# Side-chain substitutions in an antibody Fv modelled against a DUF2513 protein

The target is a DUF2513 domain-containing protein from Chloroflexota, possibly one domain of it: MKGPLDHPEARLLLAGLARGGRLRDARDLEGVKRVTFELDGEARAVSPEAVAALVAAGLIDSNKKFPSATYWLTEAGKRAAAARALPRQGPLNTD

The starting Fv has these heavy (VH) and light (VL) variable domains: VH: QVQLKQSGPGLVQPSQSLSITCTVSGFSLTSYEVHWVRQSPGKGLEWLGVIFEGGGTDYNTPFTSRLSINKDNSKSQVFFKMNSLQSNDTAIYYCARPLGFLFQALGYWGQGTLVTVSA VL: DILLTQSPVILSVSPGERVSFSCRASQSISDKLHWYQQRTNGSPRLLIKYATQSVDGIPSRFSGSGSGTDFTLSINSVESEDIADYYCQQTYSYPYTFGAGTKLELK

Modelled complex:
Amino acid sequence: MKGPLDHPEARLLLAGLARGGRLRDARDLEGVKRVTFELDGEARAVSPEAVAALVAAGLIDSNKKFPSATYWLTEAGKRAAAARALPRQGPLNTD
Amino acid sequence: QVQLKQSGPGLVQPSQSLSITCTVSGFSLTSYEVHWVRQSPGKGLEWLGVIFEGGGTDYNTPFTSRLSINKDNSKSQVFFKMNSLQSNDTAIYYCARPLGFLFQALGYWGQGTLVTVSA
Amino acid sequence: DILLTQSPVILSVSPGERVSFSCRASQSISDKLHWYQQRTNGSPRLLIKYATQSVDGIPSRFSGSGSGTDFTLSINSVESEDIADYYCQQTYSYPYTFGAGTKLELK
């Protein structure tokens, strides 16, 4: 079974949040969600689906503000980000 | 100036091991992951694996039993080792780094190491 | 694994012409497609990231379009230095995969 850590963008967001990055969404007047991540003076747009996957897995949470929200690591998210530093066990054939 | 410099070309006998050192400068291995990609006539460009900034690794499935990537952060060196080489492992091997922390696109590449496995 | 199919295999054009390279993914990969140039005896060089985004130091004649499954790299006026092989790469899921490439040559 693959979790969000097996998806490159979700894995990078988790690691970036652990390094002090800032993940925010905002909705324009037409209701379009735009999600950005900023770390060390660099910013980029990120897919809302990667954010949704992390939320669904309980690894990040938000202040639930409208029209913009800020996200942070949950305690489970902090543990998952720390595990990235260890050799990956991988799926079936690396057991 | 970000640079990745690879150890020189190799001639390898069948069944032997390949070792390549990628020496980096202009960035810290504690801040960026390093990927390995090879290019061969039979398979073209092929992603082999990655070593993450924290030391964890992920390998492309066909290579999990014979590929090992390690690093020494203090020496700014990444070590690529692959065992049990055969003739179809003849390729140019590259180390590469993402353009930036959150960018997955590989913006910086080593010069490549030609590895020839004798027939 | 996600298959990337590049077409055509070879593009022959005259200097100054507009040229387009096609990359089609076997499933939706959102915008997680990147374009590389490789000159003879050179390492891959990143041209376009995330389907459409410019890369510092790359001439503005290079542009990218598409999302989902169909992607295009364009050079709006080919120069002789653009003779190279061009590859697309996806980073939507592991393992990362590359297309087989398109060779650009001048006639």
């Amino acid at each position: 079974m693959k979790g969000p850590l097996d998806h490159p963008e979700a894995r990078l967001l988790l690691a970036g949040l652990a390094r002090g990055g800032r993940l925010r969404d905002a909705r324009d007047l037409e209701g379009v969600k735009r999600v950005t991540f900023e770390l060390d003076g660099e910013a980029r747009a990120v897919s809302p689906e990667a954010v949704a996957a992390l939320v669904a897995a309980g690894l990040i949470d938000s202040n639930k503000k409208f029209p913009s929200a800020t996200y942070w690591l949950t305690e489970a998210g902090k543990r998952a980000a720390a595990a990235r530093a260890l050799p990956r066990q991988g799926p079936l054939n690396t057991d | 100036q970000v640079q990745l410099k690879q150890s020189g070309p190799g001639l390898v006998q069948p069944s032997q091991s390949l070792s390549i050192t990628c020496t980096v400068s202009g960035f810290s291995l504690t801040s960026y992951e390093v990927h390995w990609v090879r290019q061969s006539p039979g398979k073209g460009l092929e992603w082999l694996g990655v070593i993450f900034e924290g030391g964890g690794t992920d390998y492309n499935t066909p290579f999990t039993s014979r590929l090992s990537i390690n690093k020494d952060n203090s020496k700014s060196q990444v070590f690529f080792k692959m065992n049990s080489l055969q003739s179809n492992d003849t390729a140019i091997y590259y180390c590469a780094r993402p353009l930036g922390f959150l960018f997955q696109a590989l913006g910086y590449w080593g010069q490549g190491t030609l590895v020839t496995v004798s027939a | 694994d996600i298959l990337l199919t590049q077409s055509p295999v070879i593009l022959s054009v005259s200097p100054g012409e507009r040229v387009s390279f096609s990359c089609r993914a076997s499933q939706s990969i959102s915008d997680k497609l990147h374009w590389y140039q490789q000159r003879t005896n050179g390492s891959p060089r990143l041209l376009i990231k995330y389907a459409t985004q410019s890369v510092d130091g790359i001439p503005s004649r290079f542009s990218g379009s598409g999302s989902g499954t169909d992607f295009t790299l364009s050079i709006n006026s080919v120069e002789s230095e653009d003779i190279a092989d061009y590859y697309c790469q996806q980073t939507y899921s592991y393992p990362y995969t590359f297309g087989a490439g398109t060779k650009l040559e001048l006639k």

The site comprises helical residues (including D6, P8, E9, R11, L12, A15 and R19), strand residues (F37, L39 and E42 to R44) and loops (including D40 and A83 to R88). Antibody residues are marked VH or VL and numbered sequentially along each chain; unmarked residues belong to the target. All structures and outcomes here are computed, and none is measured.

## Round 1: VH F52W + L102H

VH F52, in CDR-H2, rests against R11 and R84. VH L102, in CDR-H3, contacts L12 and F37, and its backbone hydrogen-bonds to R44. With both replaced, predicted binding is weaker. Tryptophan retains both arginines, while histidine keeps the hydrogen bond but trades L12 for L39. A polar ring may suit this hydrophobic patch poorly.

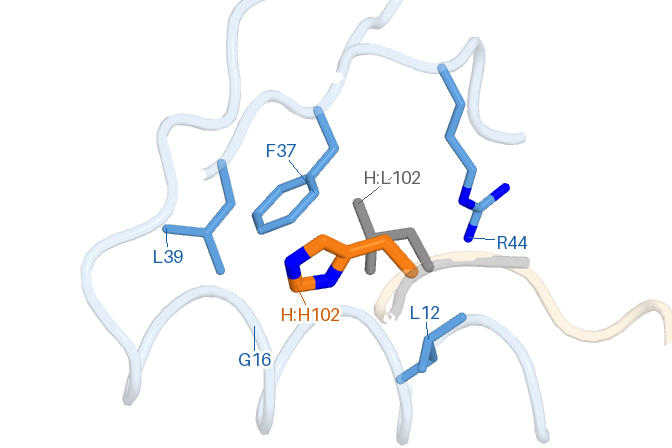
VH L102H with target L12, F37, L39 and R44; the old side chain is gray, the new one orange and target residues blue. Each close-up shows one of several predicted models, with close polar atoms joined by dashes; some don't hold up in repeat predictions, and the text doesn't count them.

## Round 2: VH F52Y + VL K32P

The starting design again loses VH F52 from beside R11 and R84, along with the salt bridge between VL K32, in CDR-L1, and E9. Predicted affinity decreases sharply. The complex cannot be modelled reliably, so no contacts explain the result, although proline removes a charge and could distort the loop.

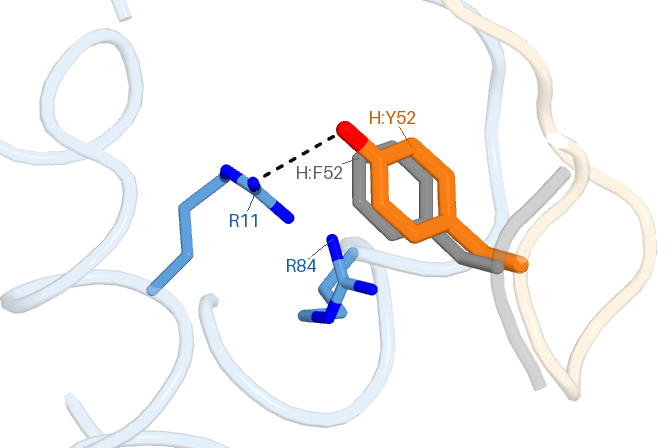
VH F52Y with target R11 and R84.

## Round 3: VH F52W

Tryptophan alone replaces the phenylalanine lying against R11 and R84. Predicted affinity is essentially unchanged, and the starting design is kept. The Fv repositions, with the new ring retaining R11 but leaving R84. This tolerance suggests that the loss in round 1 comes from VH L102H or from the combination.

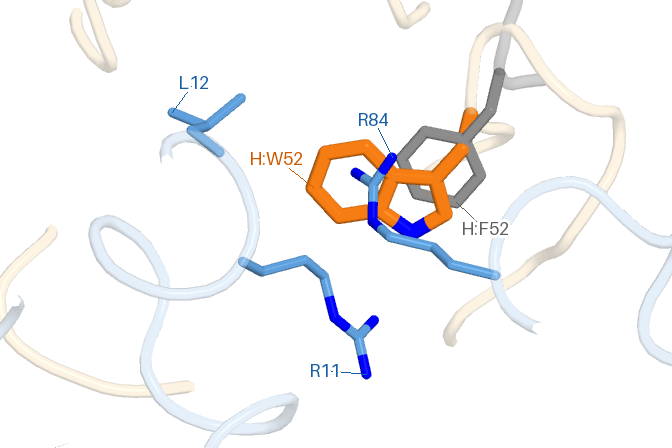
VH F52W with target R11, L12 and R84.

## Round 4: VH D58W

VH D58, in CDR-H2, forms a salt bridge with R88. Predicted affinity increases with tryptophan here, making this the best design so far. The ring only grazes D6 and Q89, but the Fv settles differently: VH E33 and VH E53 gain salt bridges to R11, and VH L102 reaches E42. The benefit may therefore be indirect.

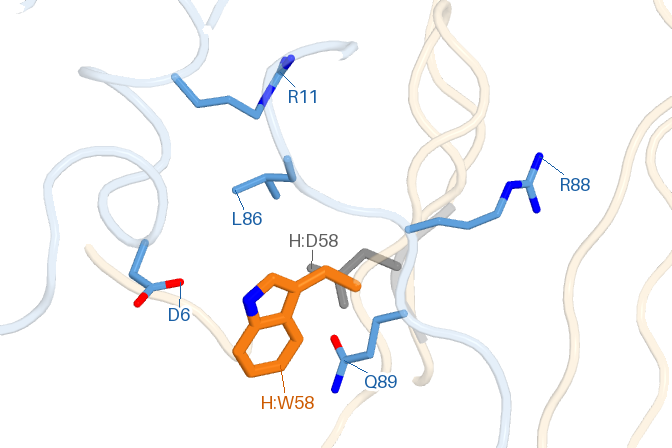
VH D58W with target D6, R11, R88 and Q89.

## Round 5: VH S31R + G54N

VH S31, in CDR-H1, hydrogen-bonds to R19 through its backbone, and VH G54, in CDR-H2, lightly touches R84. The pair gives stronger predicted binding and is carried forward with VH D58W. Arginine keeps the hydrogen bond, lies along R19 despite their like charges, and forms a salt bridge with D40. Asparagine hydrogen-bonds to the A83 backbone. Either new polar link could account for the gain.

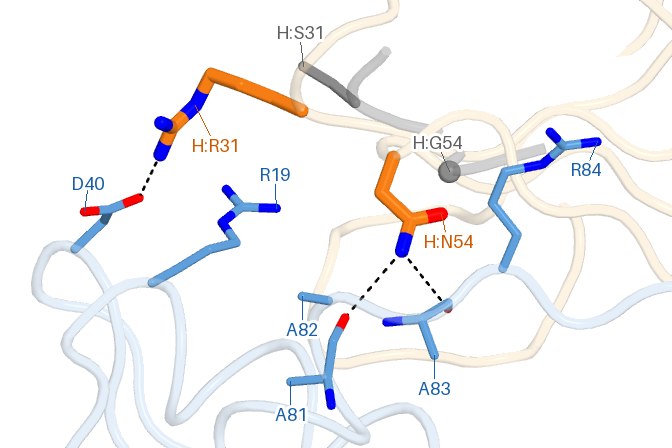
VH S31R + G54N with target R19, D40, A83 and R84.

## Round 6: VL Y92F

VL Y92, in CDR-L3, makes only glancing contact with H7, P8 and E49. Removing its hydroxyl leaves predicted binding much as it was, and the substitution is not kept. Phenylalanine just brushes P8, so the hydroxyl probably contributes little.

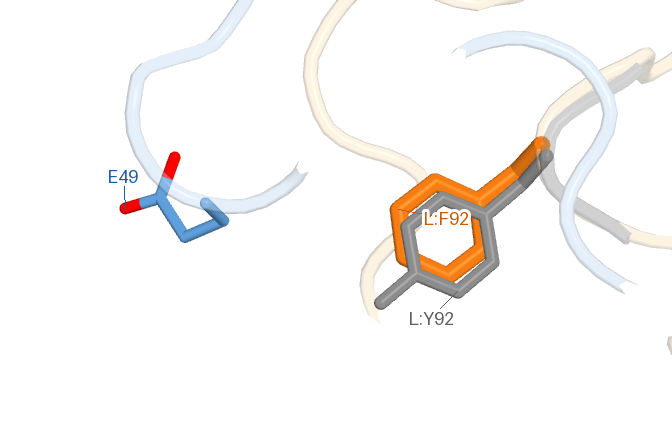
VL Y92F with target E49.

## Round 7: VH R31S + VL K32F

VH R31 engages R19 and D40, while VL K32 pairs with E9. Predicted binding is much weaker after this exchange. Serine keeps only the backbone hydrogen bond to R19, and phenylalanine lies against E9 without complementing its charge. Losing both salt bridges is the likely cause, with their shares unresolved.

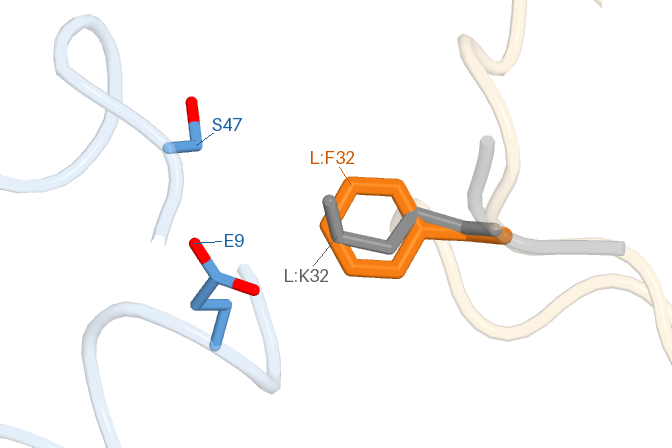
VL K32F with target E9 and S47.

## Round 8: VL Y96H

VL Y96, in CDR-L3, sits against P8. Histidine in its place causes a large decrease in predicted affinity. The smaller, more polar ring scarcely reaches P8. Proline stacks well on aromatic faces, and this single change suggests that tyrosine provides an important one.

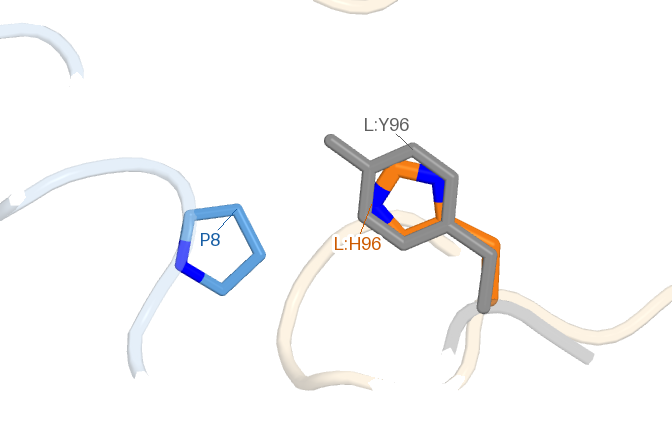
VL Y96H with target P8.

## Round 9: VH E53M + L102G

In the best design so far, VH E53 of CDR-H2 skims A15, while VH L102 covers F37, E42, A43 and R44. Predicted affinity decreases steeply. Methionine makes only faint contacts, glycine gives up the strand packing and the R44 hydrogen bond, and VH F101 leaves A15 and G16. Stripping the leucine plausibly unsettles CDR-H3, though the lost charge may also matter.

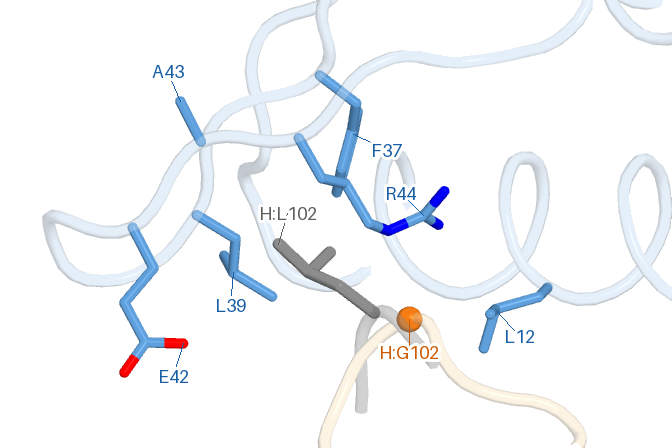
VH L102G with target F37, E42, A43 and R44.

## Round 10: VH F103W

VH F103, in CDR-H3, lies against R44. Enlarging it makes no appreciable difference to predicted affinity, so phenylalanine stays. Tryptophan holds the same contact, while VH F101 gains L12 and VH L102 loses its packing against R44. Either aromatic face seems adequate for this arginine.

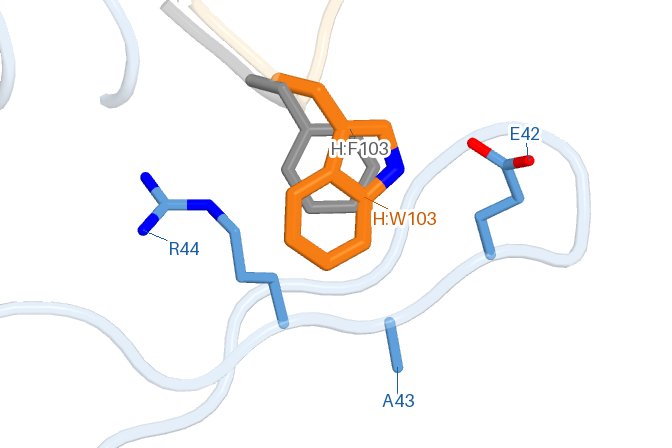
VH F103W with target E42, A43 and R44.

## Round 11: VL T91G + Y94Q

Within CDR-L3, VL T91 grazes P8 and VL Y94 rests on D6 and P8. The double substitution makes predicted binding far weaker. Glutamine retains P8 and hydrogen-bonds to R11 but loses D6, and VH N54 releases A83. The new bond may not repay the lost ring, and glycine, still marginal to P8, could loosen the loop.

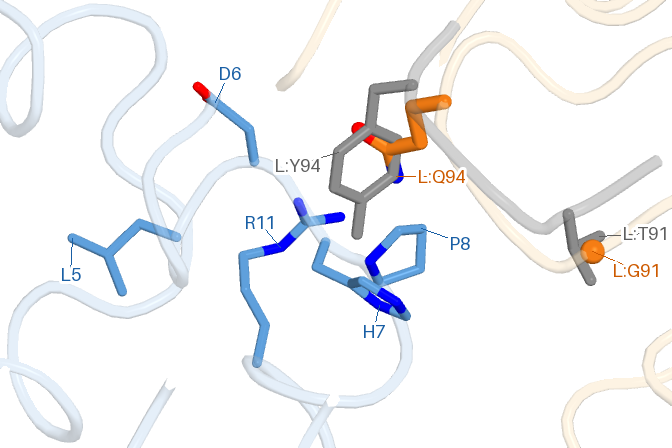
VL T91G + Y94Q with target D6, P8 and R11.

## Round 12: VH E53K + G56D

These CDR-H2 positions have slight contacts, VH E53 with A15 and VH G56 with R84. Predicted affinity decreases greatly. Aspartate forms a salt bridge with R11, but the Fv moves, separating VH R31 from R19 and VH F101 from A15. Lysine still only skims A15, and its charge may be unwelcome on this arginine-rich surface.

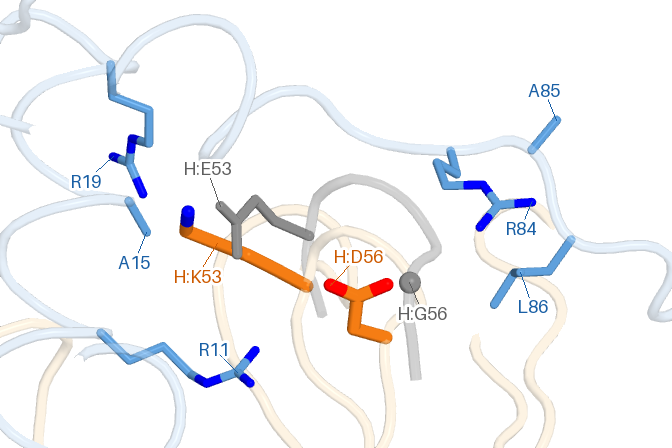
VH E53K + G56D with target R11, A15, R19 and R84.

## Round 13: VH R31E + G56M

VH R31 contacts R19 and D40, and VH G56 lies at the edge of R84. Weaker predicted binding follows. Methionine gains contact with R84 and A85, but glutamate loses the D40 bridge and hardly meets R19, while VH N54 loses its bond to A83. The added packing apparently cannot replace those polar links.

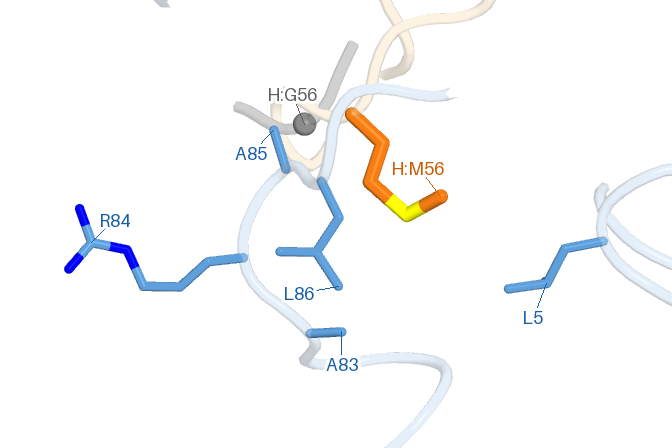
VH G56M with target A83, R84 and A85.

## Round 14: VH N54Y + VL Y94G

VH N54 hydrogen-bonds to A83, and VL Y94 covers D6 and P8. Here predicted binding is considerably weaker. In an altered orientation, the new tyrosine spreads over R84, A85 and L86, while glycine makes a backbone hydrogen bond with L5. As in round 11, a large loss accompanies removal of both the VL Y94 ring and the A83 bond, so either could be responsible.

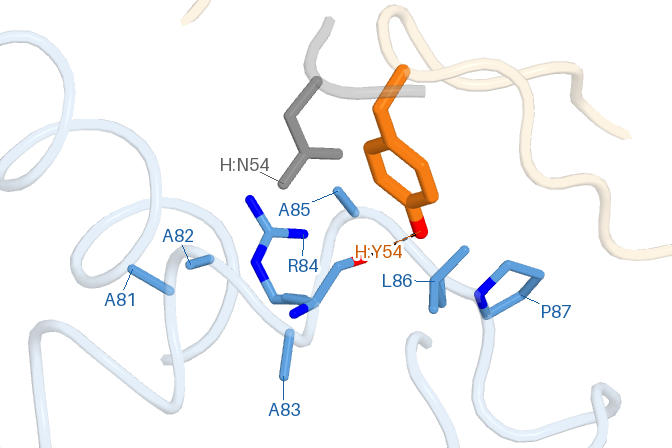
VH N54Y with target A83, R84, A85 and L86.

## Round 15: VH G55P + VL S93L

VH G55, in CDR-H2, brushes R84, and VL S93, in CDR-L3, brushes D6 and P8. Predicted affinity holds about level, and neither substitution is adopted. Proline has no consistent target contact, whereas leucine reaches K2, D6 and H7. Contacts near the target's N-terminus may be worth little, or proline may offset them.

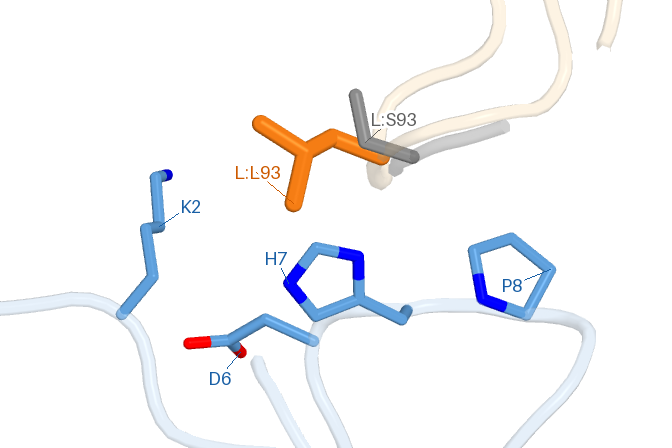
VL S93L with target K2, D6, H7 and P8.

## Round 16: VL T91Y

The threonine at VL position 91 only just reaches P8. With tyrosine, predicted affinity decreases. The ring does pack against P8, and VH F101 gains L12, so the contacts do not explain the loss. Crowding between the antibody's loops is one possibility.

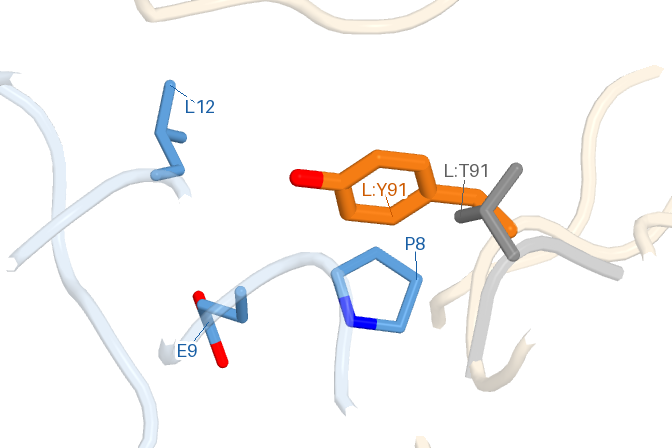
VL T91Y with target P8, E9 and L12.

## Round 17: VH G100S + Q104L

In CDR-H3, VH G100 has no persistent target contact, and VH Q104 loosely touches P8, E9, L12 and R44. Predicted binding is stronger, and the pair joins the best design so far. Serine hydrogen-bonds to E42, leucine settles against P8 and L12, and VH F101 also gains L12. Better cover of the hydrophobic helix face and the new hydrogen bond are both plausible contributors.

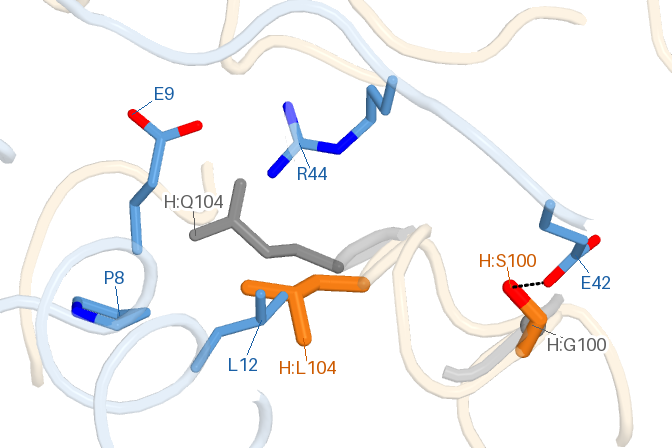
VH G100S + Q104L with target P8, L12 and E42.

## Round 18: VH W58D

VH W58 now hydrogen-bonds to D6 and lies against L86 and R88. Restoring aspartate leaves predicted affinity about the same, and tryptophan is retained. Aspartate contacts L86 and recovers the R88 salt bridge, which may compensate for the ring. The advantage seen in round 4 thus appears to depend on the surrounding sequence.

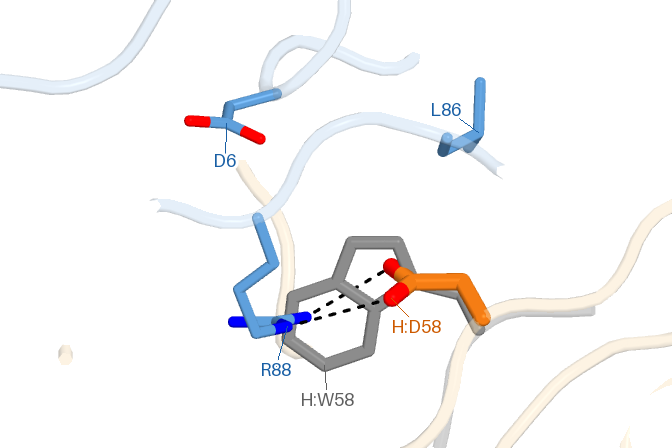
VH W58D with target D6, L86 and R88.

## The resulting design

The best design overall carries VH S31R + G54N + D58W + G100S + Q104L, with VL unchanged. Its interface is modelled with confidence, and its predicted binding is far stronger than that of the starting design.

Final sequences: VH: QVQLKQSGPGLVQPSQSLSITCTVSGFSLTRYEVHWVRQSPGKGLEWLGVIFENGGTWYNTPFTSRLSINKDNSKSQVFFKMNSLQSNDTAIYYCARPLSFLFLALGYWGQGTLVTVSA VL: DILLTQSPVILSVSPGERVSFSCRASQSISDKLHWYQQRTNGSPRLLIKYATQSVDGIPSRFSGSGSGTDFTLSINSVESEDIADYYCQQTYSYPYTFGAGTKLELK

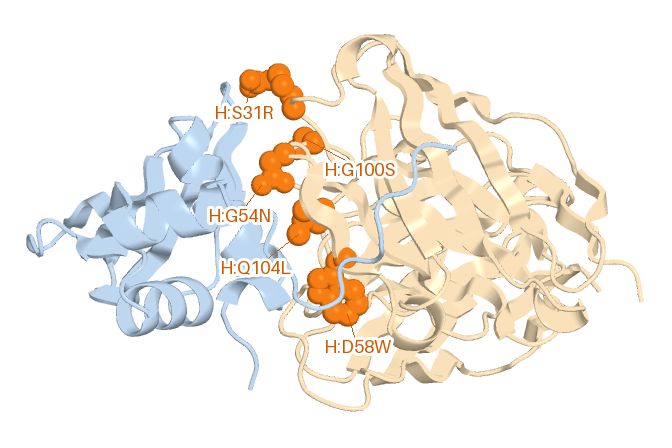
The final complex, with the target pale blue, the Fv pale orange and side chains that differ from the start as orange spheres.

## What the target wants from a binder

The predictions favor a hydrophobic CDR-H3 spanning helix and strand: VH F101 over L12, A15, G16, R19 and L39, VH L102 over F37 and L39, and VH L104 against P8 and L12. An aromatic at VH 103 suits R44, as one at VH 52 suits R11; tryptophan offers no advantage over phenylalanine at either. P8 favors tyrosine at VL 96, the clearest single-residue preference, and probably at VL 94.

Around this core, the models favor matched polar partners: VH R31 for D40, VL K32 for E9, VH E53 for R11, VH N54 for the A83 backbone and VH S100 for E42. These assignments rest on paired substitutions and remain tentative. Near R88, VH 58 accepts tryptophan or aspartate in the final design.

The predictions argue against histidine at VL 96 and tyrosine at VL 91. Less certainly, they disfavor removing the charges facing E9 and D40, replacing VH L102 with histidine or glycine, and putting lysine at VH 53. Extra peripheral contact is not expected to strengthen binding if it comes at the cost of established interactions.